Researcher: Which surface of the target does the binder cover?

Modeller: An exposed strand and neighbouring loops and helix on a bacterial type II toxin-antitoxin system HicB family antitoxin. Nothing here is measured: structures and outcomes alike are computed predictions.

Researcher: The target sequence is: MNMKKFSKKIRCLSENPCNGELHLKTIKYKLNVKGKIIAIPDIEVWECNLCREHFYPYESSKKIDLYKQYSGKIMLRINPEIHSKLVQIAKKHHRSLNQEINYLLRKNTLTHKNTFFHH

The starting minibinder, our first parent sequence, is: MLKIFFFFSKGKVVVVITQDGEPLLEFRKSSKSKEKLYRILLNILEQKEDGEKVEVYIFKEDQ

Modelled complex:
């Protein structure tokens, strides 16, 4: 992560006096959305070693915002032949149907640089 | 160049820090006294490299 150009070492940014140093760590962020607690895995955060206050990299903040807006729960009608193939592919890869679908969607939505699914 | 944005809304402030157009940090604080917000700004200024230009932007929701 090349986020730090203004200082080689990040000191605490608290509104209270604090001479602590920020260290990057990964947490499971708990988010309350309309009374429902959602846990977001793999959130990087800068944590002060003295006051333990958290300061978020911009990308971490945006990931949290996405979970506030999108649940990931959708209903889709899929062609039965495609549905059968997805089940077979998931079994071959030793993962759930949901995991397989997310894998395939991730490959095609994160980048369209080079995919061999349709060569 | 550092740009520091303070967005005030509904008794909260969101602080965004960018450097050379790249967003670095975003964090939220509950409503803060002016003195405590100056502390945040000072902490950022003390950590910048000598000679780096800084711009501060303050946006307040009128409602």
């Amino acid at each position: 992560m090349n986020m730090k150009k203004f200082s080689k070492k990040i000191r605490c940014l608290s509104e209270n006096p604090c001479n602590g140093e920020l260290h990057l760590k990964t947490i499971k962020y708990k988010l309350n959305v309309k009374g429902k607690i959602i846990a977001i895995p793999d959130i990087e955060v800068w944590e002060c070693n003295l006051c333990r206050e958290h300061f978020y990299p911009y990308e971490s903040s945006k990931k949290i915002d996405l979970y506030k807006q999108y649940s990931g729960k959708i209903m889709l009608r899929i062609n039965p032949e495609i549905h059968s193939k997805l089940v077979q592919i998931a079994k071959k890869h030793h993962r759930s149907l949901n995991q397989e679908i997310n894998y395939l969607l991730r490959k095609n939505t994160l980048t369209h640089k080079n995919t061999f699914f349709h060569h | 160049m550092l740009k520091i944005f303070f967005f005030f809304s509904k008794g909260k402030v969101v602080v965004v820090i960018t450097q050379d157009g790249e967003p670095l940090l975003e964090f939220r604080k509950s409503s803060k006294s002016k003195e405590k917000l100056y502390r945040i700004l000072l902490n950022i200024l003390e950590q910048k490299e000598d000679g780096e230009k800084v711009e501060v932007y303050i946006f307040k929701e009128d409602q």

The first trial is F27W+R39S. Binder Phe27, on the third strand, touches target Phe55, and Arg39, on the helix, touches target Glu15.

Modeller: Predicted binding is reduced, and the binder has no reliable placement. Serine may be too short to reach Glu15, but the two changes cannot be separated.

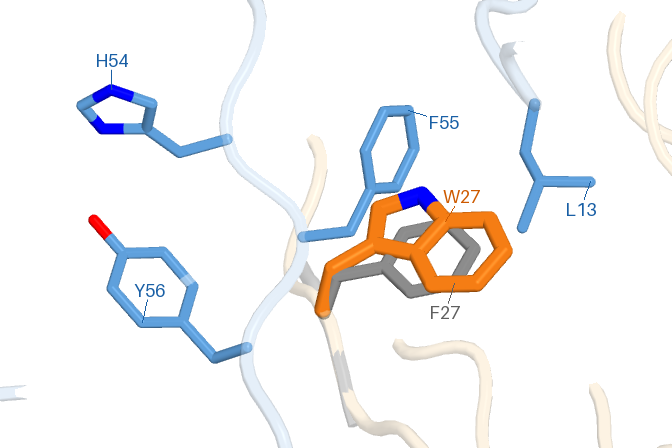
F27W near target Leu13 and Phe55, with the old side chain gray, the new one orange and target residues blue. Dashes in these pictures mark polar contacts in a single prediction; the description keeps to bonds found in a majority of the models.

Researcher: What about L2N+L24I+E26R+N43Q? Leu2 and Leu24 touch target Phe6. Leu24 and Glu26 make backbone hydrogen bonds with target Tyr58 and Tyr56 respectively, and Asn43 bonds to the target's Ser14 backbone.

Modeller: These reduce predicted binding and leave the pose uncertain. Polar Asn2 may suit the Phe6 ring poorly, though any of the four could be responsible.

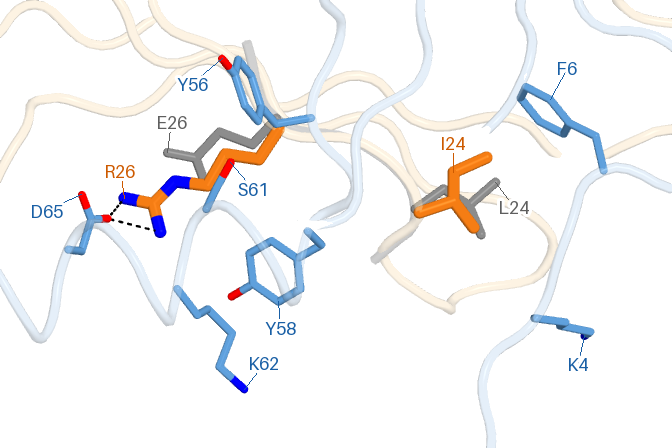
E26R and L24I with target Phe6, Tyr58 and Asp65.

Researcher: And E26N+N43W? Glu26 also forms a salt bridge with target Lys62, and Asn43 lies against target Leu13.

Modeller: Predicted binding is reduced, with no dependable pose. Asparagine cannot keep the salt bridge, and tryptophan may crowd Leu13.

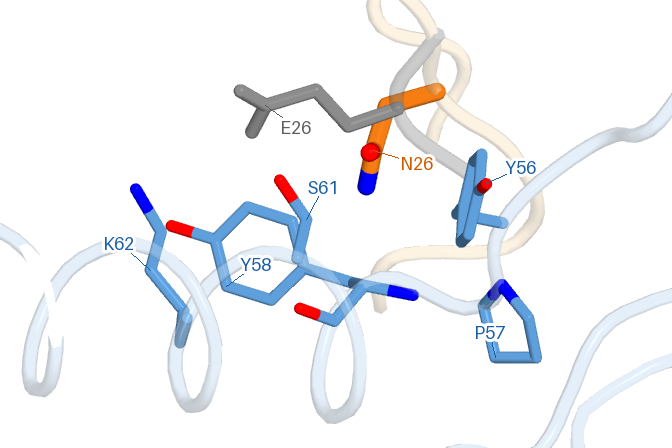
E26N with target Tyr56, Ser61 and Lys62.

Researcher: Take F27W+K29I. Phe27 touches target Phe55, while Lys29, on the same strand, pairs with target Glu15 and Glu53.

Modeller: Predicted binding is improved, so this becomes the parent sequence. Trp27 reaches both Leu13 and Phe55, and Ile29 touches Glu15 without the salt bridges. Binder Lys36 and Arg39 gain hydrogen bonds to the target loop. The larger ring plausibly covers more hydrophobic surface, which would point to R39S as the earlier problem.

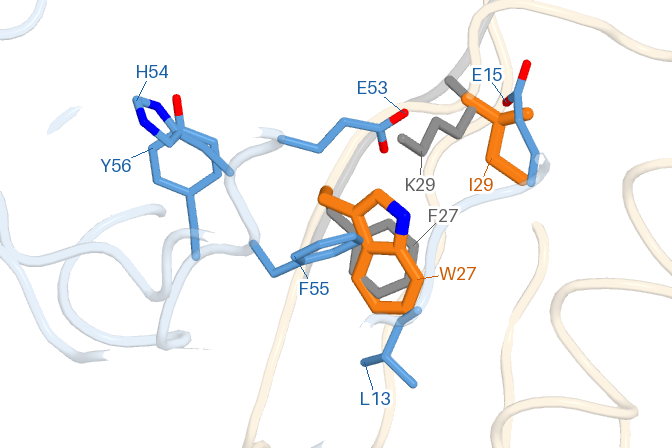
F27W and K29I with target Leu13, Glu15, Glu53 and Phe55.

Researcher: How does E22D+K36R+R39K+Q47L fare? Glu22 has no steady contact. On the helix, Lys36 bonds to target Asn16, Arg39 spans target Glu15 to Pro17, and Gln47 bonds to the target's Arg11 backbone.

Modeller: Predicted binding is greatly reduced, and no clear pose emerges. Leucine's side chain cannot hydrogen-bond, and lysine lacks arginine's broad, flat tip, so the helix may lose its hold.

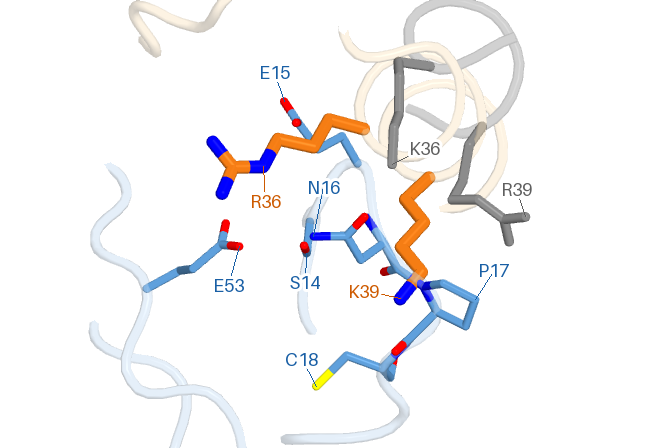
R39K and K36R with target Glu15, Asn16 and Pro17.

Researcher: What of L24E+L25F+S30V+Q47S? Leu24 touches target Lys5 and Phe6, and Leu25 only grazes target Trp46 and its neighbours. Ser30, in a loop, bonds to target Glu15, and Gln47 to target Arg11.

Modeller: The result is greatly reduced predicted binding and an unresolved placement. A charge against Phe6 and the loss of the serine hydroxyl are both possible costs.

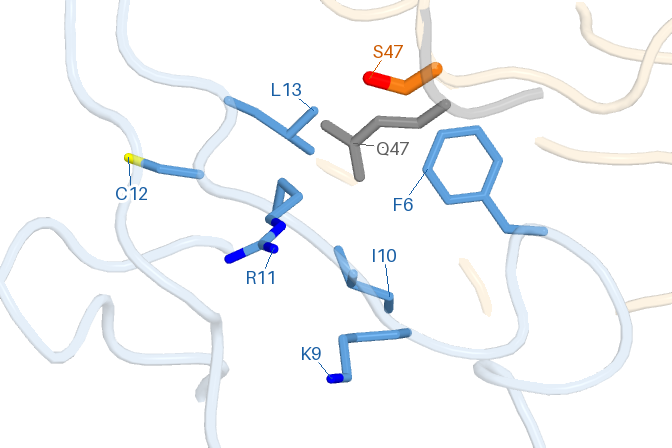
Q47S with target Phe6, Ile10 and Arg11.

Researcher: Consider L25W+R39W. Leu25 sits loosely by the target's aromatic residues, and Arg39 bonds to its Glu15 backbone.

Modeller: Predicted binding is sharply reduced, without a trustworthy pose. Light contact at Leu25 need not mean room for a ring, although losing Arg39 could also explain this.

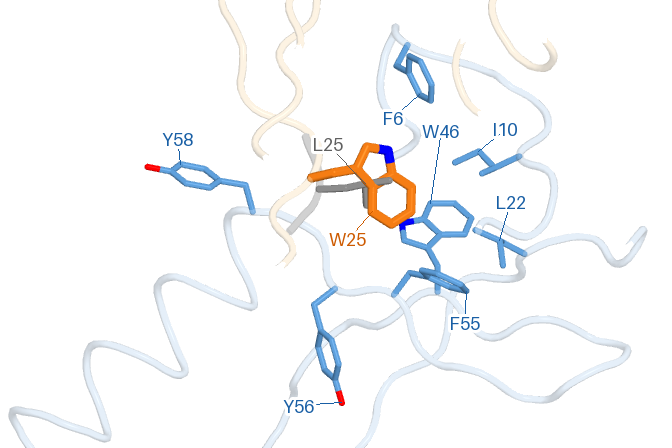
L25W with target Phe6, Trp46 and Phe55.

Researcher: And P23L+E26K+R39G+Q47G? Pro23 rests against target Tyr58, Glu26 lies near the like-charged target Asp65, and Arg39 and Gln47 hold the target loop.

Modeller: Predicted binding is greatly reduced, and the pose is indeterminate. Two glycines remove contacting side chains and may loosen the helix, masking whatever the strand changes do.

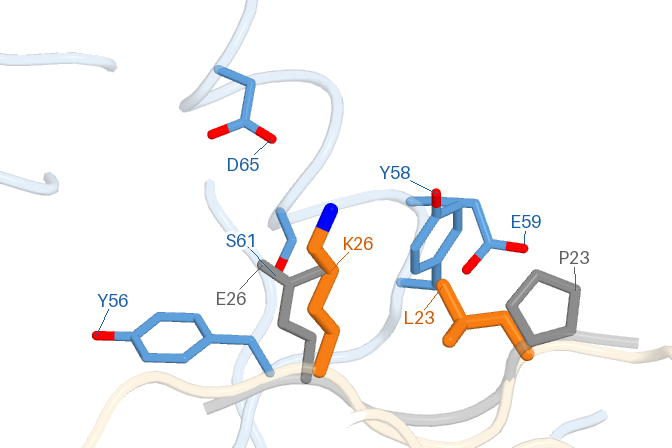
E26K and P23L with target Tyr58, Ser61 and Asp65.

Researcher: What happens with Q19K+W27F+S30K+Q47N? Gln19, on the second strand, bonds to the backbone of target Lys5 and Phe6. Trp27 covers target Leu13 and Phe55, Ser30 bonds to target Glu15, and Gln47 to target Arg11.

Modeller: This reduces predicted binding, leaving no reliable pose. The smaller ring may give up Leu13, but that change is not isolated.

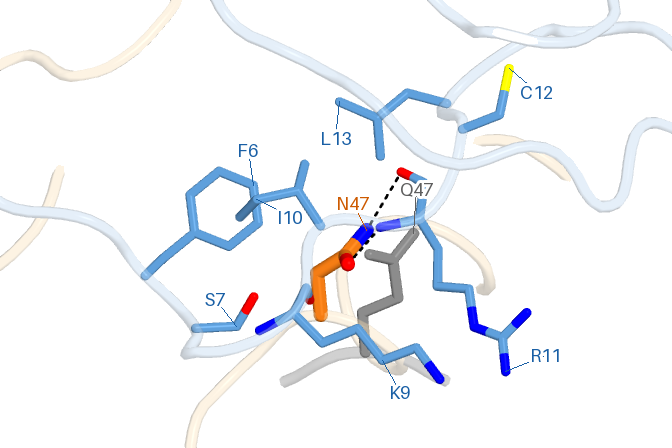
Q47N with target Phe6, Ile10 and Arg11.

Researcher: How about Q19K+W27F+K36A+R39K? Gln19 and Trp27 have those same contacts, while Lys36 and Arg39 touch target Glu15 and Asn16.

Modeller: Here predicted binding is greatly reduced, again with uncertain placement. Weakening the helix contacts may compound the cost of a smaller ring.

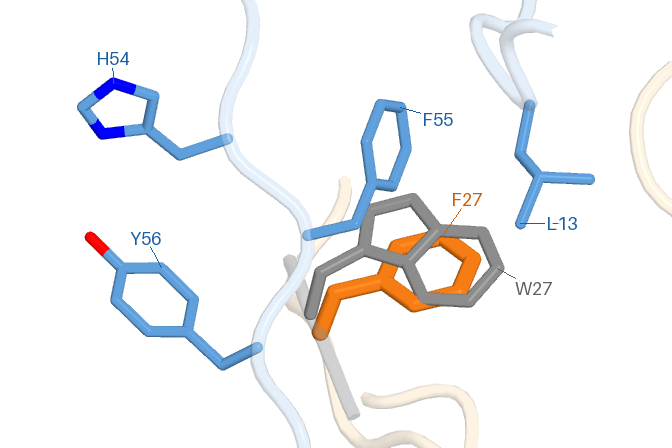
W27F with target Leu13 and Phe55.

Researcher: Take L24M+L25W+E26L. This stretch pairs its backbone with target Tyr56 and Tyr58, and Glu26 touches target Ser61.

Modeller: Predicted binding is heavily reduced, and the binder finds no settled position. Tryptophan might push the paired strands apart, and leucine may suit the polar surface around Ser61 poorly.

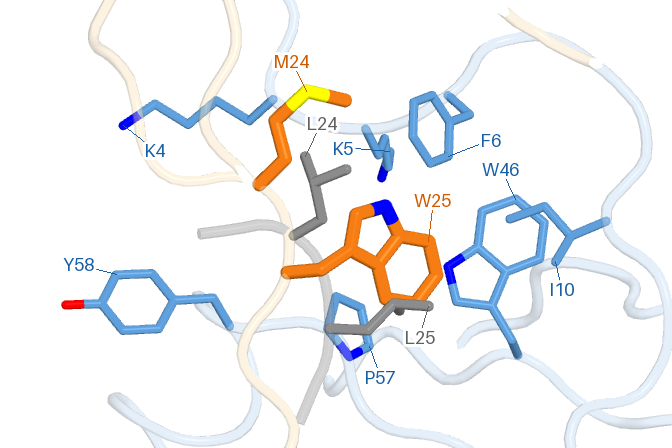
L25W and L24M with target Phe6, Trp46 and Tyr58.

Researcher: What about L24I+E26K? Leu24 touches target Lys5 and Phe6, and Glu26 sits near target Asp65.

Modeller: Predicted binding is improved, and both changes enter the parent sequence. The backbone bonds persist, Ile24 touches target Met1 and Phe6, and Lys26 lies along Tyr58 and forms a salt bridge with Asp65. Repulsion probably becomes attraction, while isoleucine suits a strand. The earlier losses with Ile24, Lys26 or Arg26 may reflect their accompanying changes.

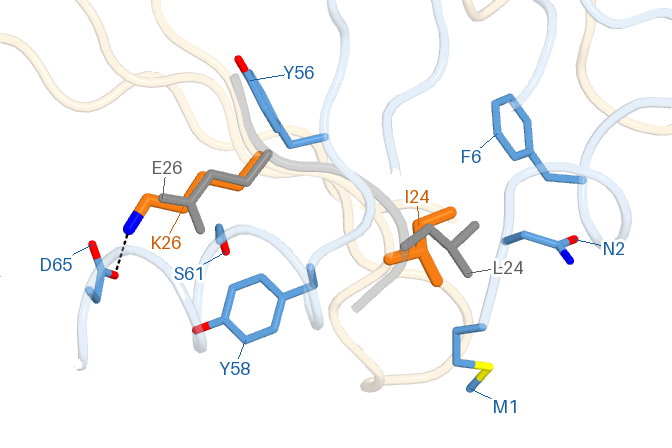
L24I and E26K with target Phe6, Tyr58 and Asp65.

Researcher: And T18V+Q19K+I40V? Thr18 has no steady target contact, Gln19 bonds to the target's Lys5 backbone, and Ile40, on the helix, touches target Glu15.

Modeller: They improve predicted binding and are carried forward. Val18 makes no steady contact, Lys19 touches Lys5 without the hydrogen bond, and Val40 still meets Glu15. Binder Ser30 and Arg39 gain bonds to Glu15, but the changed residues' own contacts do not explain the gain.

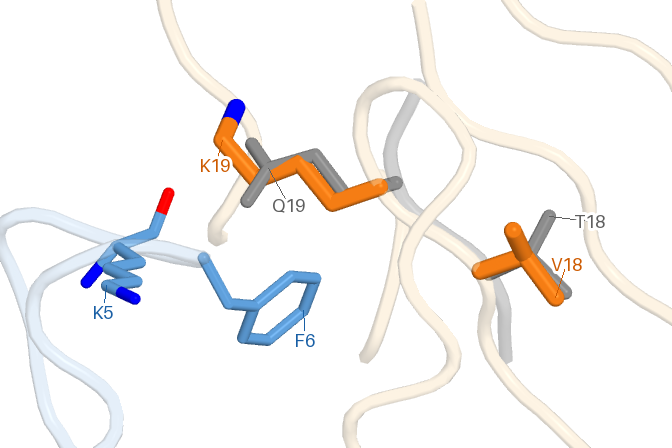
Q19K and T18V with target Lys5 and Phe6.

Researcher: How does I17V+L25F+K26N+R39M fare? Ile17 has no steady contact, Leu25 touches target Met3 and Tyr56, Lys26 pairs with target Asp65, and Arg39 spans target Glu15 to Pro17.

Modeller: Predicted binding is greatly reduced, with no credible pose. Removing two positive charges beside acidic target residues is a likely cost, and the ring may add crowding.

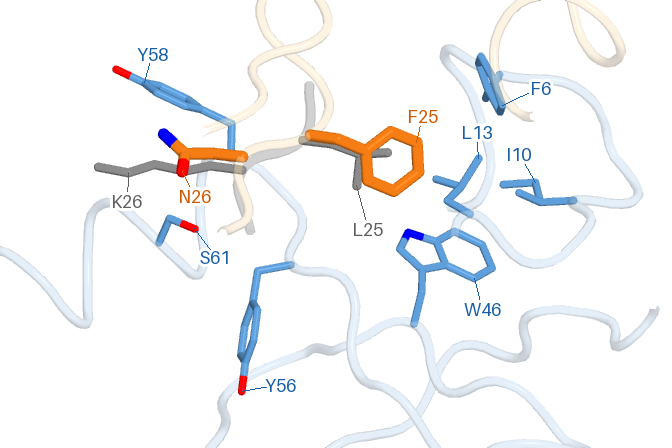
L25F and K26N with target Trp46, Tyr56 and Ser61.

Researcher: Consider E22K+L25F+S30Y+N43V. Glu22 lacks steady contact, Leu25 touches target Met3 and Tyr56, Ser30's backbone bonds to target Glu15, and Asn43 bonds to the target's Ser14 backbone.

Modeller: Predicted binding is greatly reduced, and the pose shifts. Phe25 reaches target Met3, Phe6 and Trp46, and Val43 touches target Arg11 and Leu13, while Lys22 and Tyr30 make no steady contact. The added hydrophobic contact apparently cannot repay the lost bonds to Ser14 and Glu15.

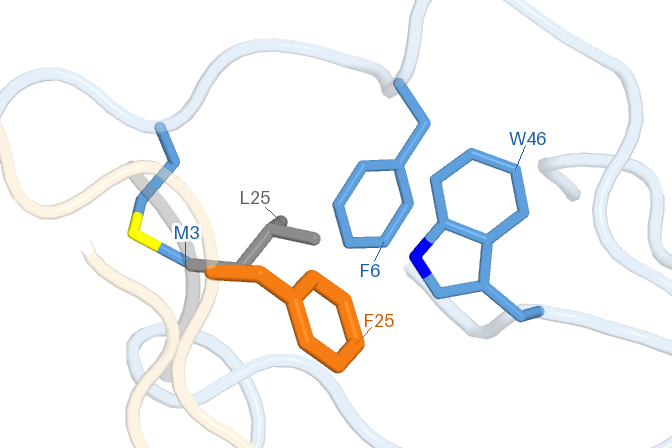
L25F with target Met3, Phe6 and Trp46.

Researcher: What about S30K+K36S+E46R+Q47N? Ser30 bonds to target Glu15, Lys36 to target Asn16, and Gln47 to target Arg11. Glu46, on the helix, has no steady contact.

Modeller: Predicted binding is improved, giving a new parent sequence. Arg46 bonds to target Asn19 and the backbones of target Cys12 and Cys18, which may outweigh its like charge near Arg11. Lys30 keeps the backbone bond, Ser36 bonds to Glu15, and Asn47 keeps its bond while adding target Ile10. With Lys19, Lys30 and Asn47 all now accommodated, W27F is the likeliest culprit in Q19K+W27F+S30K+Q47N.

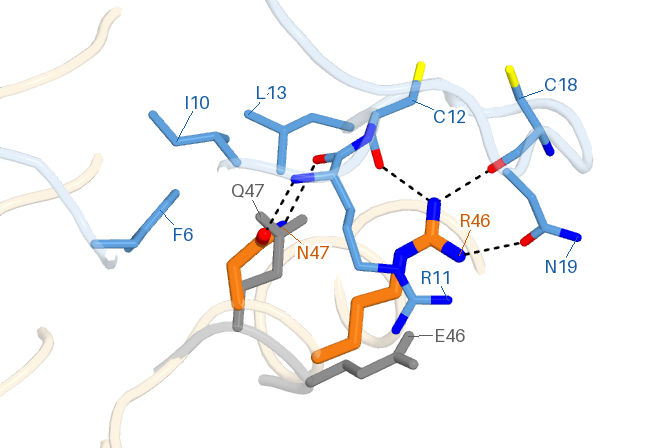
Q47N and E46R with target Arg11, Cys12, Cys18 and Asn19.

Researcher: Which design is best overall?

Modeller: That one, with a confidently modelled interface and predicted binding greatly improved over the start: MLKIFFFFSKGKVVVVIVKDGEPILKWRIKSKSKESLYRVLLNILRNKEDGEKVEVYIFKEDQ

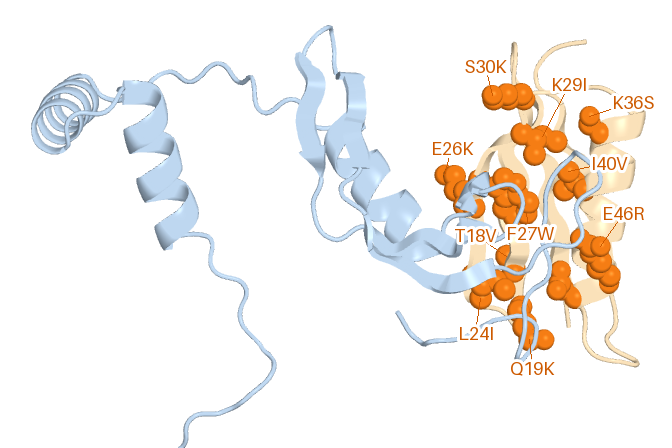
The final complex, with the target pale blue, the binder pale orange and side chains that differ from the start as orange spheres.

Researcher: So what does this target want from a binder?

Modeller: The predictions favor a strand whose positions 24 and 26 pair with target Tyr58 and Tyr56. It carries a branched hydrophobic residue at 24 against Phe6, lysine at 26 facing Asp65, and tryptophan at 27 over Leu13 and Phe55. The helix suits hydrogen-bonding side chains along the target loop from Arg11 to Asn19: arginines at 39 and 46, and amides at 43 and 47.

They disfavor aromatic rings at 25, a return to phenylalanine at 27, and replacing Arg39 or Asn43. Every trial combines changes, so these preferences for individual positions remain inferences.